# Minibinder design against a bacterial flavin reductase like domain-containing protein

Sequence of the target, a bacterial flavin reductase like domain-containing protein: MGHFVTGVTVITTKDRAGSAFGLTANAFASLSLDPPLVLVCIDKSVQCYSCFEESKLFAANILSEEQEEISKRFATKGIEKFAGLEWRISEHGLALLNGAIGCIECKIVQVHDGGDHTIMVGEILRAAASGDRPLLFFQGKYYRLP

Sequence of the starting minibinder: SDKLAILEILLFIFKQGLYIVPNPELRKIILKLVKERWTDEAIDKAFKKYGYTEEEADRFKKRYDEMMDELEEDAEDDEDDEDDN

Here is the predicted structure of the unmutated complex.
Amino acid sequence: MGHFVTGVTVITTKDRAGSAFGLTANAFASLSLDPPLVLVCIDKSVQCYSCFEESKLFAANILSEEQEEISKRFATKGIEKFAGLEWRISEHGLALLNGAIGCIECKIVQVHDGGDHTIMVGEILRAAASGDRPLLFFQGKYYRLP
Amino acid sequence: SDKLAILEILLFIFKQGLYIVPNPELRKIILKLVKERWTDEAIDKAFKKYGYTEEEADRFKKRYDEMMDELEEDAEDDEDDEDDN
Repeated sequence: MGHFVTGVTVITTKDRAGSAFGLTANAFASLSLDPPLVLVCIDKSVQCYSCFEESKLFAANILSEEQEEISKRFATKGIEKFAGLEWRISEHGLALLNGAIGCIECKIVQVHDGGDHTIMVGEILRAAASGDRPLLFFQGKYYRLP
Repeated sequence: SDKLAILEILLFIFKQGLYIVPNPELRKIILKLVKERWTDEAIDKAFKKYGYTEEEADRFKKRYDEMMDELEEDAEDDEDDEDDN
């Protein structure tokens, strides 16, 4: 047993006009318990990269085992990612995906250069947990808890 | 409350582990940042602050050490995959 099974997270943000954007995260991790910090790695080439700089906000949507198609959708360029989904706008103006087992809204408080990615450190502003059966990912494939 | 929900989510994220990061240099930076913050003392302090038992903190520290060892091993394998030893 030398391999980690991980959860799957969709990161959402917004542009200056308030339009929602999102992507399936390559890396998302808890960084600090107090203050409550997380980090996310954002590919510098993504279309919505400037939205992180403009809004200084993101939400992390921790996907349920029922949301494999959402994970694939937000990992695919050139499609209407939000079309046909159930989602809502939070009080911070961020898209929250219905059905996620957890949603975290963050303000970006630090950035670190990671080459072709930027590590963005978010301080949690609000969090909600609403399920216990996550979508799992291991070696390019999706799984569910037994 | 919001503070309890935040802690529960942070612990949930941690129990699920870090996502696999394809860039080895990025993985090294992330591991360094996490190690700087998740010391034994910091874990004990946070668990005590939020009402968890010492036994729960010890179990978490053990799980954390195992996860970090595997993440460090994966990062080294990506860069140093020769038969050195």

Every structure and binding outcome here comes from prediction, not measurement.

## 1. I9V, E70Q

Consider I9V with E70Q, which tends to leave predicted binding alone. The starting design has no reliable placement on the target for comparison. In the variant, V9 rests on target I104 and A127, while Q70 meets target F4 and hydrogen-bonds to the target G2 backbone. The start remains the baseline.

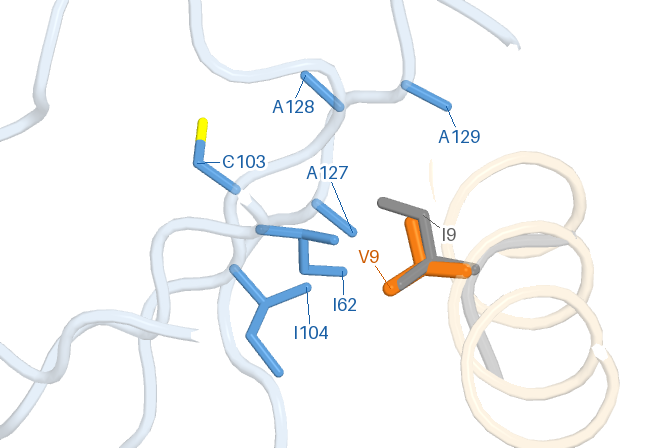
I9V near target I104 and A127, with the old side chain gray, the new one orange and target residues blue. In every panel, a dashed line is a polar contact in that particular model; the description keeps to bonds found in a majority of the models.

## 2. L33N

Assuming the binder acquires L33N, the complex is predicted to be less stable. Neither version docks convincingly, so contacts cannot explain the result. The baseline keeps its leucine in helix 3.

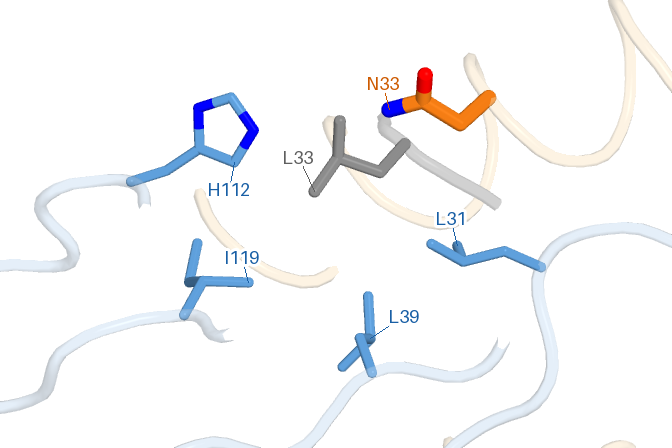
L33N near target L31, H112 and I119.

## 3. R63Q

Modelled engagement of the target by the R63Q variant persists essentially unchanged. The glutamine, in helix 5, finds no lasting partner on the target and is not kept.

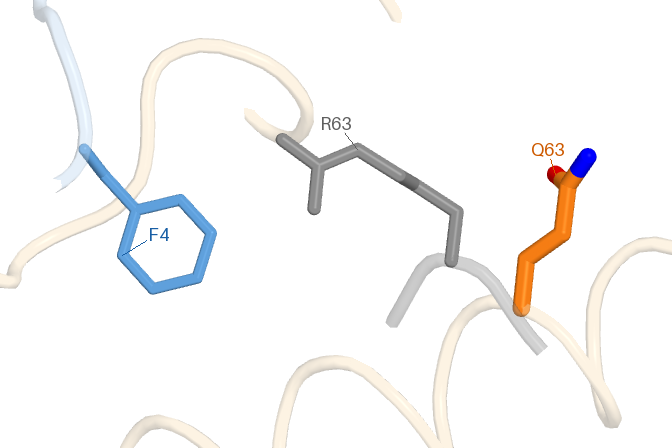
R63Q with target F4.

## 4. W38Q

Predicted affinity for W38Q is improved. The binder now adopts a defined pose, with its loop residue Q38 hydrogen-bonded to the target S30 backbone and lying against target L31 and S32. A smaller, polar side chain probably suits this stretch of backbone better than a bulky indole. W38Q enters the baseline.

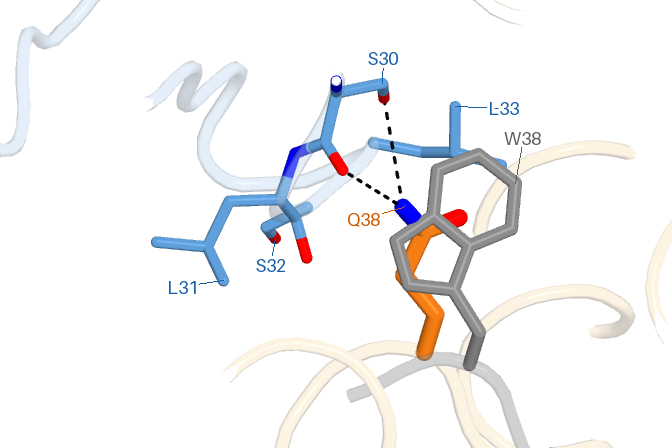
W38Q beside target S30, L31 and S32.

## 5. Y19F, F60Y

Y19F with F60Y renders the binder more potent in predicted binding. In helix 2, position 19 moves from target T6, N26 and A27 to A29, while either ring at binder position 60 touches target L33. Binder N23 gains a hydrogen bond to target D116. Both mutations are kept, their separate effects unknown.

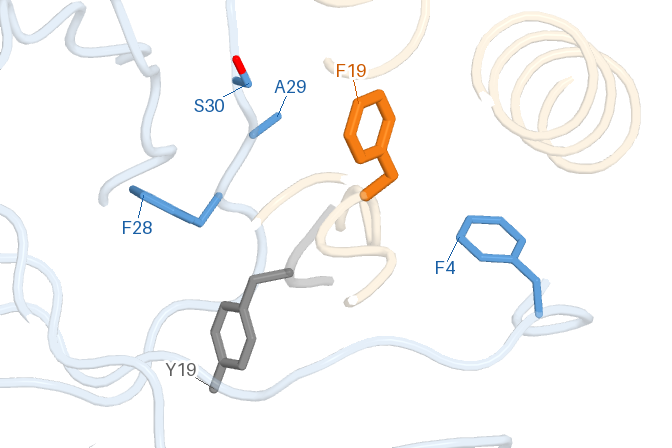
Y19F near target F28 and A29, with the old binder laid onto the new pose.

## 6. L7F, F14G, E70Q

Consider L7F, F14G and E70Q, which together tend to improve predicted binding. F7 keeps helix 1 on target L33, now joined by binder L11. In the following loop, G14 grazes target S30, whereas F14 has no steady partner. Q70 adds target M1 to the existing contact with target F4. All three carry forward, with no single cause isolated.

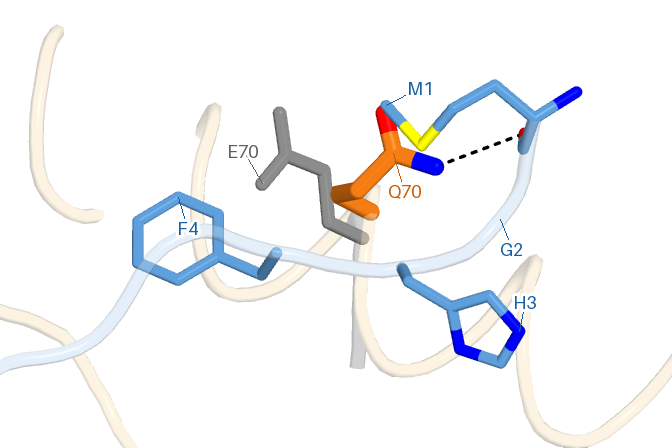
E70Q near target M1 and F4.

## 7. F7M, L10F, F12I, Q70I

With F7M, L10F, F12I and Q70I, the complex is expected to be less stable. F10 reaches further, adding target S30 and V38. However, M7 leaves target L33, I12 gives up the ring's packing against target I62 and I101, and I70 loses target M1. The lost hydrophobic packing may outweigh the gain. The baseline stands.

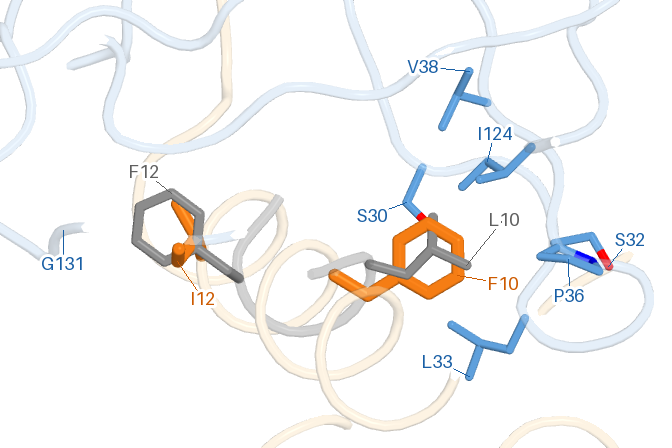
L10F and F12I with target L33, P36, V38, I124 and G131.

## 8. L18A, N23L, R37L

Predicted engagement by the L18A, N23L, R37L variant wanes sharply. A18 scarcely reaches target F28, which the longer leucine covers. The new leucine side chains cannot form the hydrogen bonds that binder N23 makes to target D116 and binder R37 to target Q110. Any of these losses may contribute, and none of the mutations is kept.

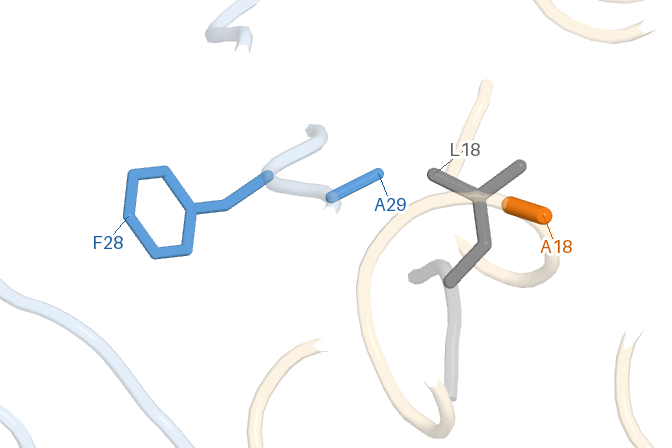
L18A near target F28 and A29.

## 9. L33E, A46G, D74A

Computed affinity for L33E, A46G and D74A together is severely compromised. Binder E33 hydrogen-bonds to target H112 but loses target I119, suggesting that a carboxylate is a poor substitute for nonpolar packing here. G46 drops its contact with target L33 and may loosen helix 4, while A74 forfeits a hydrogen bond to the target G2 backbone. The baseline is unchanged.

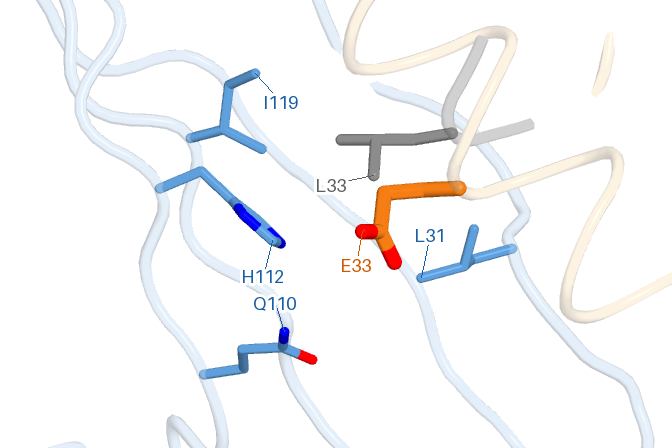
L33E near target H112 and I119.

## 10. L11A, F12M, F19L, L33F

Together, L11A, F12M, F19L and L33F render the binder far less potent in predicted binding. Packing fades between A11 and target L33, between M12 and target I62 and I101, and between L19 and target A27 and F28. Binder F33 keeps the leucine's partners, so the smaller side chains are the likelier cause. The set is discarded.

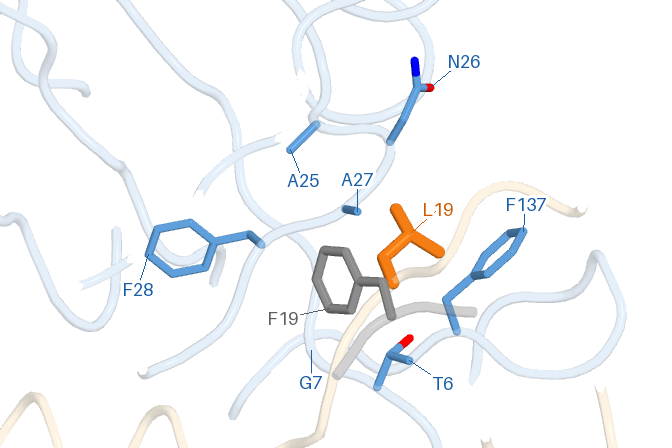
F19L near target T6, N26, A27 and F28.

## 11. A5L, R37Y

Consider A5L with R37Y, which tends to strengthen modelled binding. In helix 1, L5 settles on target strand residues A127 and A128, a surface that alanine hardly reaches. In helix 3, Y37 preserves the hydrogen bond to target Q110 and spreads its packing from target L31 to S32 and L37. Binder G14 also gains a backbone hydrogen bond with target S30. Both mutations join the baseline.

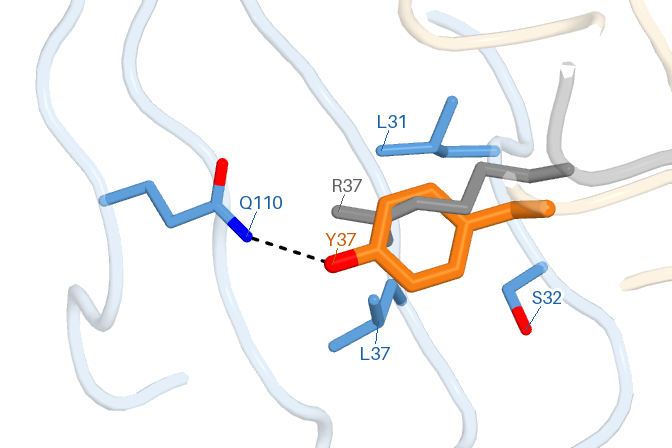
R37Y among target L31, S32, L37 and Q110.

## 12. L11E, G14P, L33H, Q70M

If the binder acquires L11E, G14P, L33H and Q70M, the predicted complex is much less stable. Proline has no amide hydrogen and restricts the loop, plausibly explaining the lost backbone bond to target S30. E11 also abandons the nonpolar target L33. Binder H33 stays on target H112, and M70 moves from target H3 to F4. None is retained.

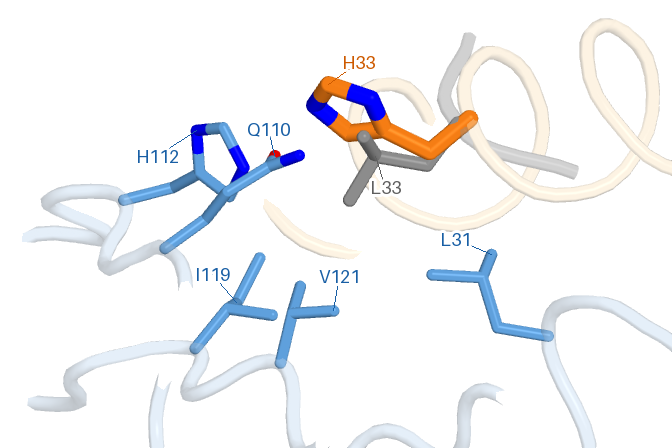
L33H near target H112 and I119.

## 13. E73Q

Computed engagement by the E73Q variant stays about the same. Neither side chain at this helix 5 position holds a target contact, which may be why removing the charge matters little. The baseline keeps E73.

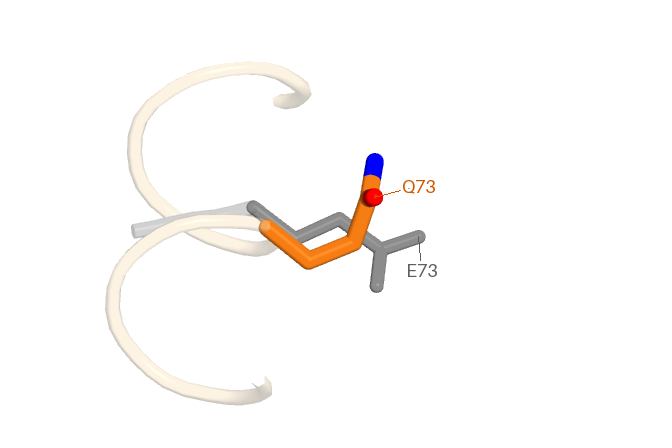
E73Q, with no target residue close enough to draw.

## 14. L5A, G17N, L26Q, Y37F

Expected affinity for L5A, G17N, L26Q and Y37F together is compromised, and the pose shifts. A5 only brushes target A127, and F37, lacking the hydroxyl, loses the bond to target Q110. Q26 hydrogen-bonds to target G114 and H117 but leaves I119, while binder N17 makes only glancing contacts. Binder G14 also loses its bond to target S30. The baseline holds.

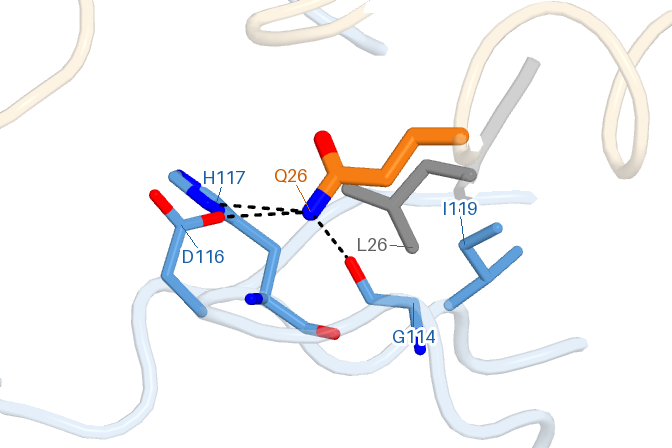
L26Q near target G114, H117 and I119.

## 15. L10I, G14M

L10I with G14M makes predicted binding far weaker. I10 keeps target L33, P36 and I124 but loses S30, and binder M14 lacks glycine's backbone bond to that serine. The pose shifts too. As with proline, the loop may be losing a conformation that favors glycine, although neither mutation is tested alone. Both are dropped.

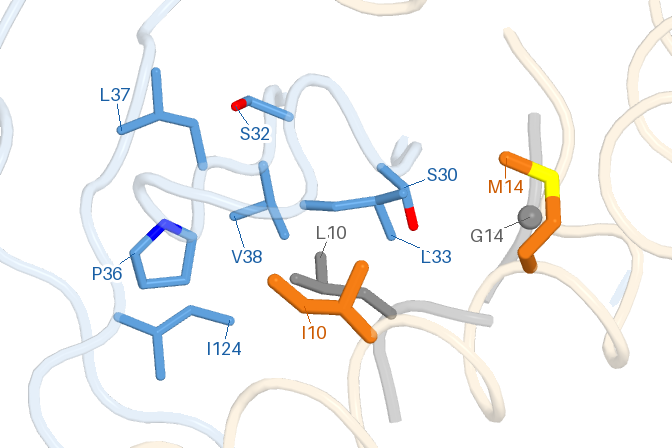
L10I and G14M near target S30, L33, P36 and I124.

## 16. D2Q, K15L, I20N, D77E

Consider D2Q, K15L, I20N and D77E, which jointly tend to improve predicted binding. The new amides bond to the target backbone, Q2 at target A127 and N20 at target N26. L15 gives up a hydrogen bond to target S30, but binder L10 and Q38 each gain one there. Position 77 still has no steady partner. All four enter the baseline.

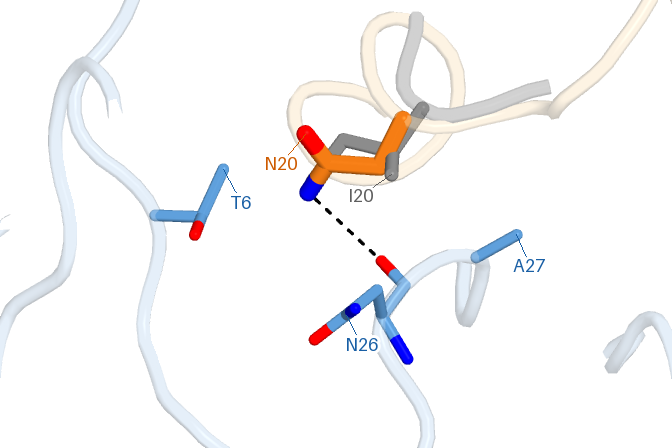
I20N near target T6, N26 and A27.

## 17. Q2N, R63K

Given Q2N and R63K, the modelled complex is about as stable as before. The shorter N2 still bonds to the target A127 backbone, so either amide seems to serve. K63 loses the arginine's contact with target F4 at no evident cost. The baseline stays.

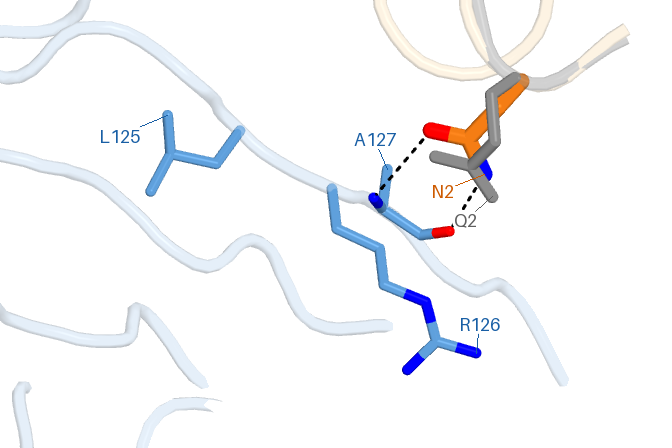
Q2N near target R126 and A127.

## 18. N20G, P22V, Q38D

Predicted engagement by the N20G, P22V, Q38D variant is essentially unchanged. G20 loses the bond to target N26, suggesting that it is dispensable, and V22, like the proline, has no steady contact. D38 trades bonds to the target backbone at S30 and L31 for one at L33. These mutations are not carried forward.

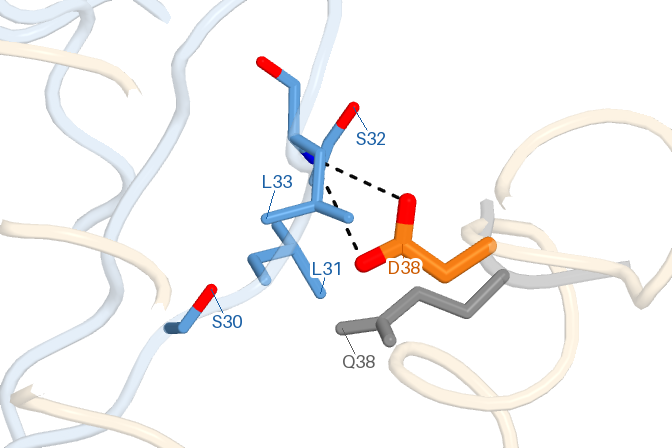
Q38D beside target S30, L31, S32 and L33.

## The final design and what the target wants

The best design is the baseline from trial 16, with a confidently modelled interface and far better predicted binding than the start. It carries D2Q, A5L, L7F, F14G, K15L, Y19F, I20N, R37Y, W38Q, F60Y, E70Q and D77E.

Final sequence: SQKLLIFEILLFIGLQGLFNVPNPELRKIILKLVKEYQTDEAIDKAFKKYGYTEEEADRYKKRYDEMMDQLEEDAEEDEDDEDDN

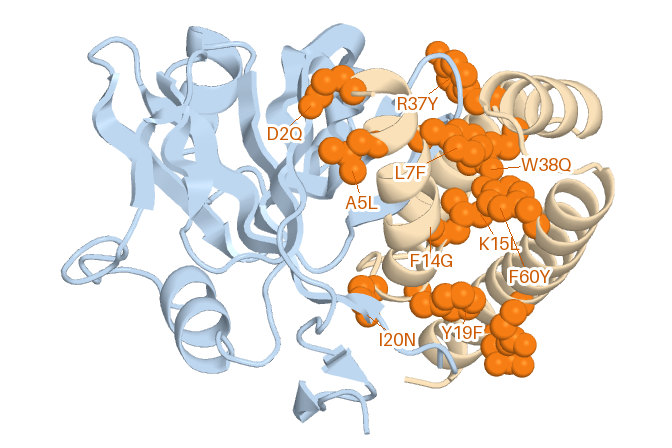
The final complex, with the target pale blue, the binder pale orange and side chains that differ from the start as orange spheres.

The predictions favor a broad hydrophobic face. Binder F7, L10, L11, A46, F47 and Y60 surround the target's loop residue L33. Binder L5, I9, F12 and I13 cover target strand residues, including I62, I101, I104 and A127, while binder L26, I29, I30 and L33 cover the patch at target H112 and I119. Large nonpolar side chains also appear preferred at binder positions 18 and 19.

Among polar contacts, they favor glycine at binder position 14, pairing with the target S30 backbone, and glutamine or perhaps aspartate at 38 to bond to the same stretch. Binder position 37 appears best served by tyrosine, which both packs and bonds to target Q110, and position 2 by an amide that reaches the target A127 backbone.

They disfavor tryptophan at binder position 38, polar residues at 11, 26 or 33, replacing G14, shrinking the hydrophobic anchors and removing the hydrogen-bonding group at 37. Only W38Q and L33N change the outcome on their own, so the other preferences are inferred from mutations made together.